Interviewer: The target is an AbrB/MazE/SpoVT family DNA-binding domain-containing protein from Priestia megaterium, or possibly one domain of it, and the binder is a nanobody.

Target sequence: MKTTGIMRIVDTRGRIVIPTELRNILSIRNKDILKINTNGQQVIFKKHNFINAALEMGYRYHAIDSKGRVIIPEDIRAQLDIKSKNSVLIYVDGDFLILEKNTSKE

Starting nanobody: EVQLVESGGGQVETGGSLRLSCQASGSTDTISLVAWFRQRPGKEREFVATIFYATGKTTYGSSVKGRFTISRDNAKSTVYLQMNSLKPEDTAVYYCYANSTRPVSWGQGTQVTVSS

In silico complex, binder last:
């Protein structure tokens, strides 16, 4: 299932608020760990499954806080040219939370 | 940034124990987890253990579960790997690794050699 994109603003610390609707779909709660990577165009988050214990190199791991915020790692933000106060689109696609730069109409 | 320094490596007999230390410095308030990886001769780096800072939860690779324990001393910005019941196949270079809000950090590694 793929949801309609929701626009959000990256804060001054590089965090993004994940909308409550999307957190409910993915069963993401305070202090859950999100596994984070990029395909070069999008930031991809997935709730980390502790049944498969190993960390995978190439992924970043950060907790979601009590206000639904998660960091977009600094190097991933640099690679995708995502800056503080930029807008991004956030949506769910299957078990993944997808974040991408808000595309201009051009 | 985050710098990591490992210590505690060395030579030990099969069945013995060692404790590795990883001391973090720099922007340590940005760390989300510390993990240990190891590289056995002729192999790629493999996951050993991690501790997540937000929850204190620990996870272990299957080959070390029940024998190794990762722990953290918040006051000293130090993470430990207690290695018990060591086997020759645990011989490797052990690397400390940190995820943070900045690019990931690796230590330079510490050699562990388990003799038969």
């Amino acid at each position: 299932m793929k949801t309609t994109g929701i626009m959000r603003i990256v804060d001054t610390r590089g965090r993004i608020v994940i909308p409550t609707e999307l957190r409910n779909i993915l069963s993401i709660r305070n202090k859950d760990i999100l596994k984070i990577n990029t395909n070069g165009q999008q930031v991809i988050f997935k709730k980390h499954n502790f049944i498969n214990a190993a960390l995978e190199m190439g992924y970043r791991y950060h907790a979601i806080d009590s206000k639904g915020r998660v960091i977009i790692p600094e190097d991933i933000r640099a690679q995708l040219d995502i800056k503080s106060k930029n807008s991004v689109l956030i949506y769910v696609d299957g078990d993944f939370l997808i974040l991408e730069k808000n595309t201009s109409k051009e | 940034e985050v710098q990591l320094v490992e210590s505690g490596g060395g030579q030990v007999e099969t069945g013995g124990s060692l404790r590795l230390s990883c001391q973090a410095s720099g922007s340590t308030d940005t760390i989300s987890l510390v993990a240990w990886f190891r590289q056995r001769p002729g192999k790629e780096r493999e996951f050993v253990a991690t501790i997540f800072y937000a929850t204190g939860k620990t996870t272990y690779g299957s080959s070390v579960k029940g024998r190794f324990t990762i722990s953290r001393d918040n006051a000293k910005s130090t993470v430990y790997l207690q290695m018990n019941s060591l086997k020759p196949e645990d011989t490797a270079v052990y690397y400390c690794y940190a995820n943070s809000t900045r690019p990931v950090s690796w230590g330079q590694g510490t050699q562990v050699t388990v003799s038969s």

Where is the site?

Designer: It spans the target's hydrophobic I33, F50, L55 and M57, the strand around Y61, and the acidic helix residues E74 and D75. Numbering is sequential along each chain, rather than an antibody scheme. All structures and binding effects here are computed, not measured, and may be mistaken.

Interviewer: Does binding survive F52L/R102A intact?

Designer: No, it is predicted to weaken sharply. The nanobody's F52, in CDR2, rests against target I33, F50, L55 and Y61, while the backbone of R102, in CDR3, hydrogen-bonds to target R60. With both side chains smaller, no reliable complex emerges, and either mutation could be responsible.

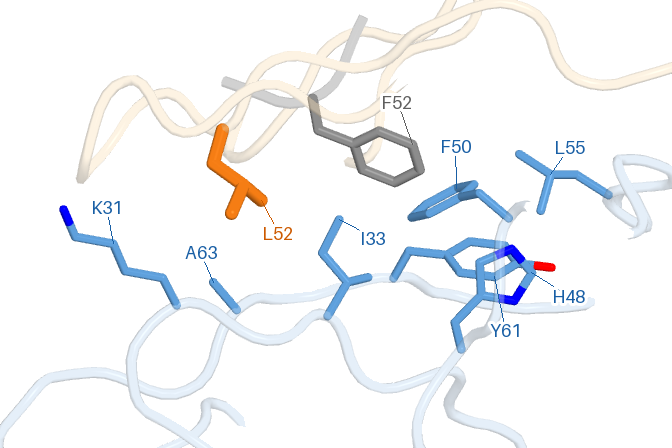
F52L near target I33, F50, L55 and Y61, with the old side chain gray, the new one orange and target residues blue. The close-ups each come from a single predicted structure, whose polar contacts are dashed; the text follows the consensus of the predictions, so the two can differ.

Interviewer: What does L33F do to the strength of the complex?

Designer: It weakens the modelled complex greatly. L33, in CDR1, nestles against target L55 and Y61, whereas phenylalanine leaves the binding position uncertain. The ring is hydrophobic too, so the trouble is probably its shape.

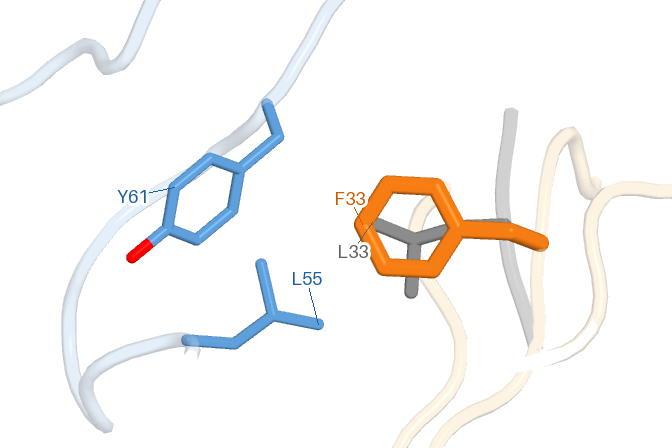
L33F beside target L55 and Y61.

Interviewer: After F52L/K57Y, how well does this nanobody bind?

Designer: Probably far less well. K57, in CDR2, normally lies against target F50, but this design has no dependable placement. F52L is again present, which casts suspicion on it without clearing the tyrosine.

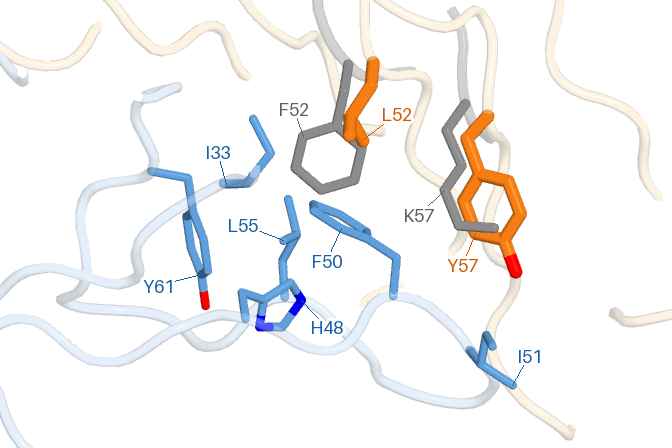
F52L/K57Y near target I33, F50, L55 and Y61.

Interviewer: What happens to binding when the nanobody carries T59L/S100W?

Designer: Predicted binding deteriorates badly. T59, in CDR2, hydrogen-bonds to the backbone of target A53, and the backbone of S100, in CDR3, bonds to target R60 and H62. Leucine lacks the hydroxyl and tryptophan adds bulk; either might explain why no convincing complex forms.

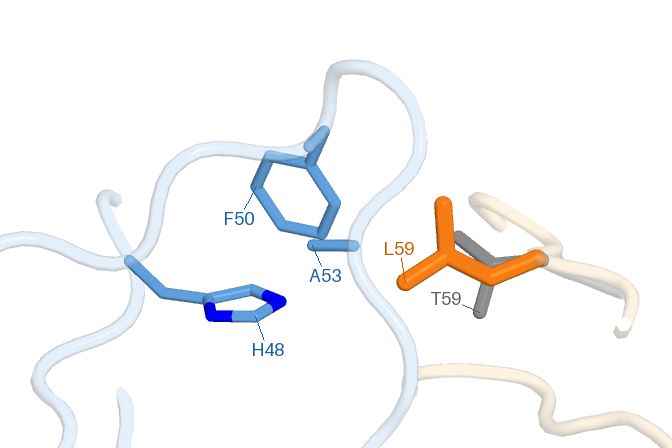
T59L beside target H48, F50 and A53.

Interviewer: Assess whether V34M/G56D damages binding.

Designer: It doesn't; predicted binding improves, and this becomes the parent sequence. Neither position 34 in CDR1 nor 56 in CDR2 touches the target consistently, before or after, so the contacts don't explain the gain.

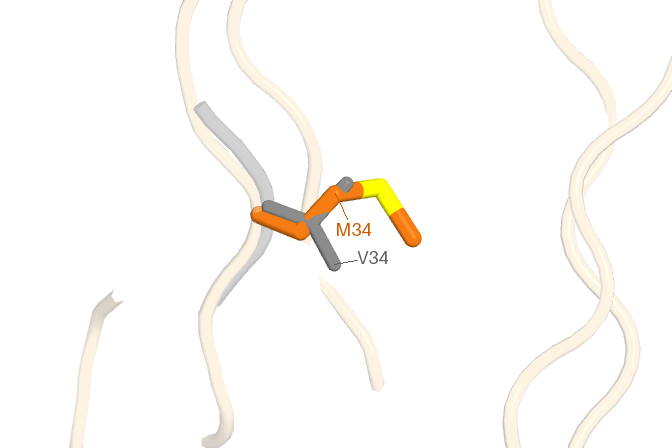
V34M, with no target residue close enough to draw.

Interviewer: Does binding hold up under K57H/S100D?

Designer: No, it is expected to fall steeply. H57 keeps the contact with target F50, but D100 loses the backbone hydrogen bonds to target R60 and H62 and only grazes H62. That hints at position 100, though the mutations aren't separated.

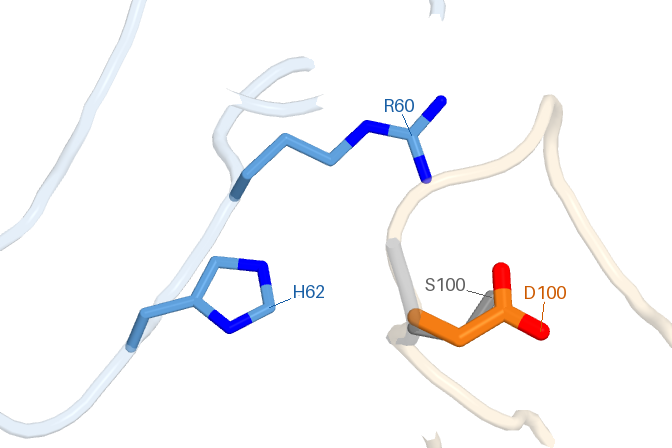
S100D beside target R60 and H62.

Interviewer: How does K57N/R102W affect the complex's strength?

Designer: It lowers the predicted strength greatly. N57 still meets target F50. In the parent sequence, R102 bonds to target R60 and forms a salt bridge with E74; tryptophan trades these for packing against E74 and D75. That trade, or shortening residue 57, may be the cost.

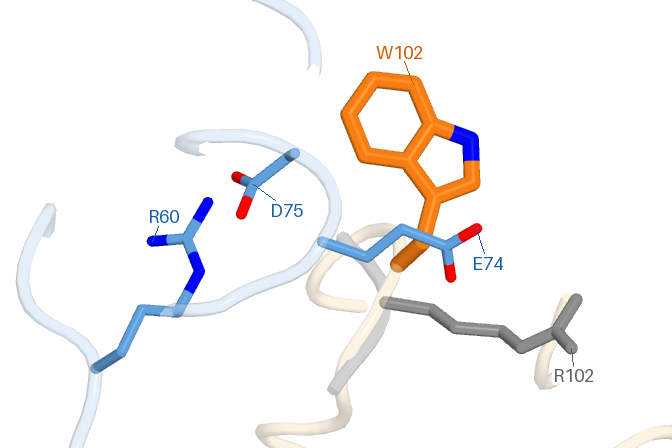
R102W near target R60, E74 and D75.

Interviewer: How well does the nanobody bind after L33I/A54W?

Designer: Probably much more weakly, with no trustworthy arrangement. Isoleucine branches nearer the backbone, which could spoil the fit against target L55 and Y61. The nanobody's A54, in CDR2, only brushes target K31 and A63, but tryptophan might crowd them.

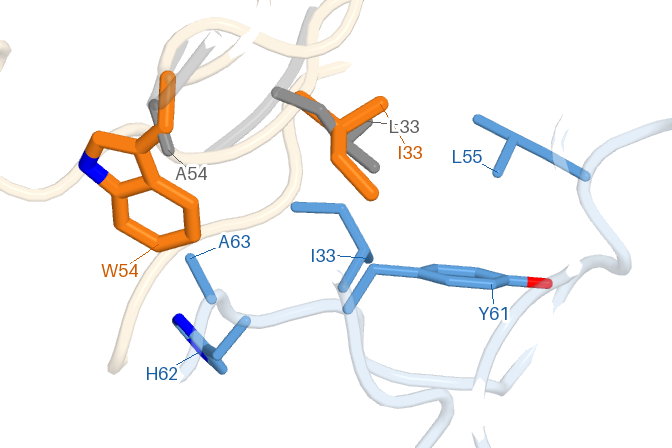
L33I/A54W near target L55, Y61 and A63.

Interviewer: What happens to binding with F52M?

Designer: It deteriorates severely in the prediction. The parent's F52 sits among target I33, H48, F50, L55 and Y61, and methionine gives no settled complex. This mutation stands alone, suggesting that a flexible hydrophobic chain cannot replace a flat ring among these largely aromatic neighbours.

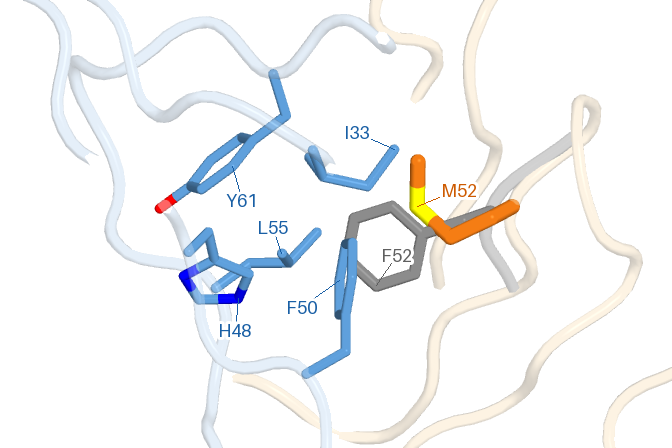
F52M amid target I33, H48, F50, L55 and Y61.

Interviewer: Assess whether P103G harms binding.

Designer: It doesn't; computed binding improves, so it joins the parent sequence. Glycine gives up most of this CDR3 proline's contact with target D75, but neighbouring R102 gains a backbone-to-backbone hydrogen bond with D75. The nanobody's S32 also gains a bond to target H62, and its R45 reaches target M57. Its T55 and T59 lose packing on target K31 and F50 respectively, and S100 loses its bond to target R60. A more flexible loop plausibly settles into a better overall fit.

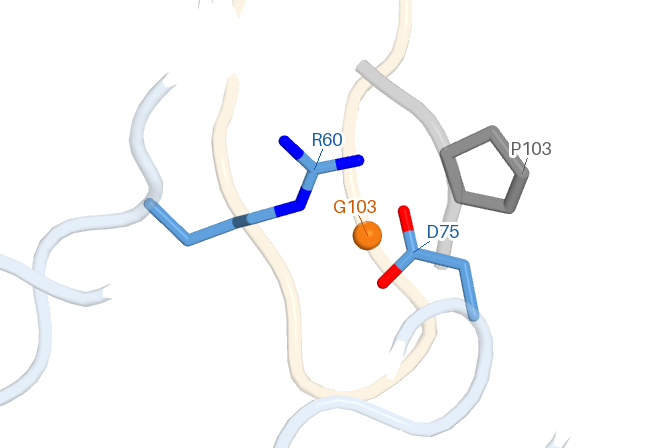
P103G near target R60 and D75.

Interviewer: Does binding come through T50I intact?

Designer: No, it is predicted to drop sharply. T50, in CDR2, touches target L55, and isoleucine leaves the docking unresolved. Although more hydrophobic, it may be too large for that space.

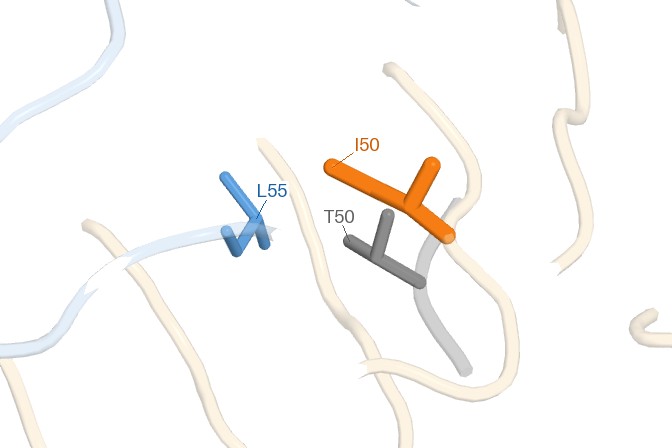
T50I beside target L55.

Interviewer: What does G103R do to the complex?

Designer: It weakens the modelled complex considerably. Arginine might seem suited to target D75, but it only skims D75 and the like-charged R60. The nanobody's T101 gains contact with target H62, while S32 loses its hydrogen bond there. The loop may need glycine's freedom.

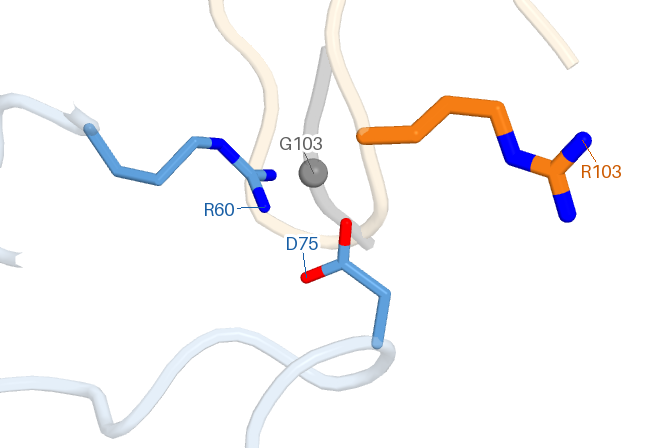
G103R near target R60 and D75.

Interviewer: After T59K, how well does it bind?

Designer: Probably less well. Lysine still touches target A53 and adds packing on target F50, but its hydrogen bond goes to the backbone of F50 instead of A53. The short threonine may be the better anchor.

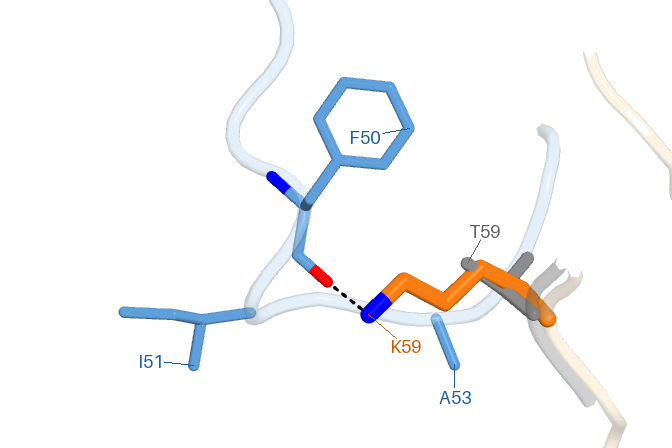
T59K beside target F50, I51 and A53.

Interviewer: What becomes of binding with F52Q/K57Y?

Designer: It probably deteriorates greatly, and no credible complex appears. Polar glutamine seems ill suited to the hydrophobic cluster around F52, though tyrosine replacing K57 beside target F50 could contribute.

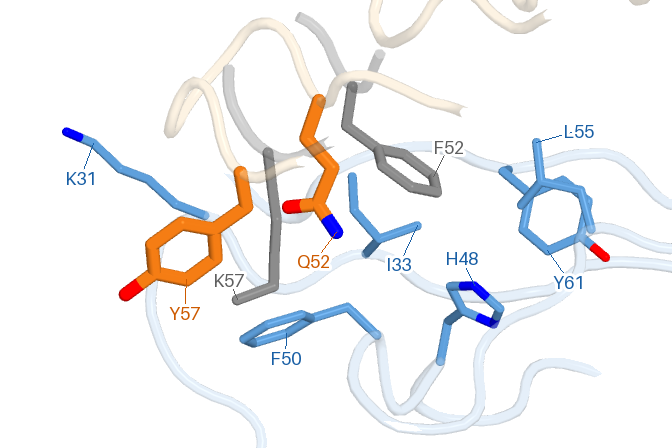
F52Q/K57Y near target I33, F50, L55 and Y61.

Interviewer: Assess whether F52G/Y97S damages binding.

Designer: It does; predicted binding suffers heavily. Glycine loses all of F52's packing, and serine loses the light touch of CDR3's Y97 on target L55, M57 and Y59. R102's bond to target D75 also goes. New CDR2 contacts with target K31 and F50 apparently cannot compensate.

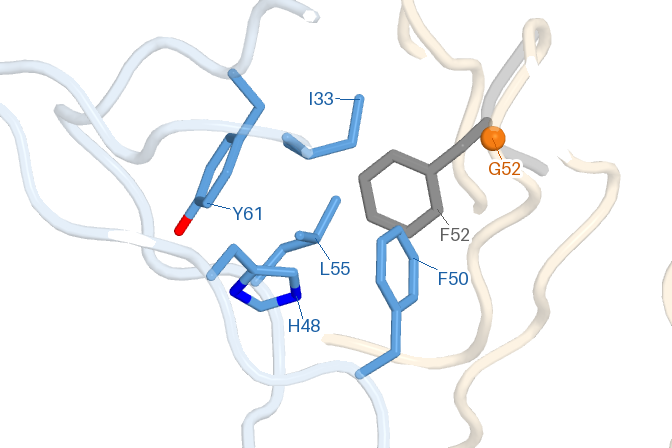
F52G amid target I33, H48, F50, L55 and Y61.

Interviewer: Does binding survive L33W/S100T?

Designer: No, it is expected to weaken drastically, with no clear docking position. Tryptophan may overfill the space by target L55 and Y61, as phenylalanine seemed to. Threonine could also disturb position 100's backbone bond to target H62.

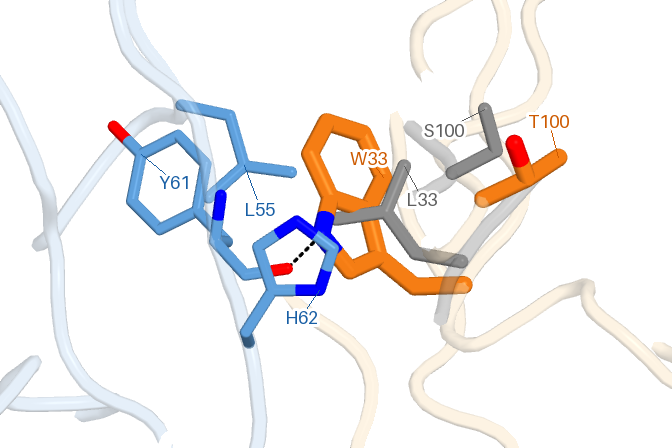
L33W/S100T near target L55, Y61 and H62.

Interviewer: What does T55I/R102Y do to the strength of the complex?

Designer: It strengthens the predicted complex, and both mutations are kept. T55, in CDR2, hardly reaches target K31, whereas isoleucine presses against K31, I33 and F50, extending the hydrophobic patch. Y102 swaps the salt bridge with target E74 for packing and keeps the backbone bond to D75, so that bridge appears dispensable. The nanobody's F37 also gains contact with target L55. Neither mutation can take sole credit.

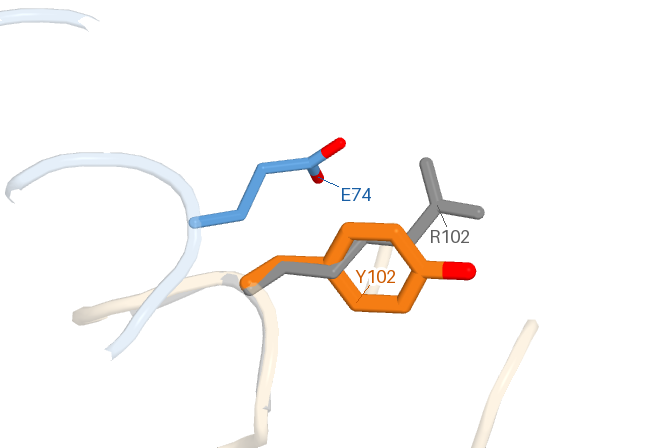
R102Y beside target E74.

Interviewer: Which design is best overall?

Designer: The one carrying V34M/T55I/G56D/R102Y/P103G. It is predicted to bind far better than the start, with a confidently modelled interface.

Final nanobody: EVQLVESGGGQVETGGSLRLSCQASGSTDTISLMAWFRQRPGKEREFVATIFYAIDKTTYGSSVKGRFTISRDNAKSTVYLQMNSLKPEDTAVYYCYANSTYGVSWGQGTQVTVSS

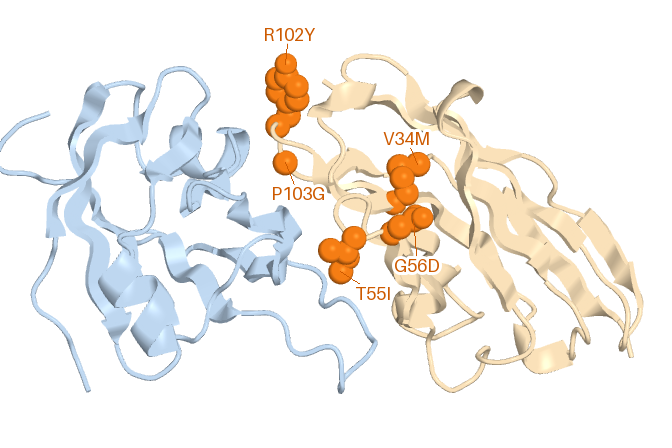
The final complex, with the target pale blue, the nanobody pale orange and side chains differing from the start as orange spheres.

Interviewer: What does this target want from a binder?

Designer: The predictions favor a close hydrophobic fit around target I33, F50, L55 and Y61. On the nanobody, that means phenylalanine at 52, leucine at 33 and a small threonine at 50, with framework F37, F47 and W106 covering target L55 and M57. Isoleucine at 55 and tyrosine at 102 are favored as a pair.

They also favor hydrogen bonds to the target's backbone: from the nanobody's T59 to A53, from S32 and N99 to Y61, and from residues 101 and 102 to E74 and D75, apparently helped by glycine at 103. They argue against losing the ring at 52, adding bulk at 33 or 50, or placing long, positively charged side chains at 59 or 103. K57 and S100 look safest left alone, though they only ever change alongside other mutations.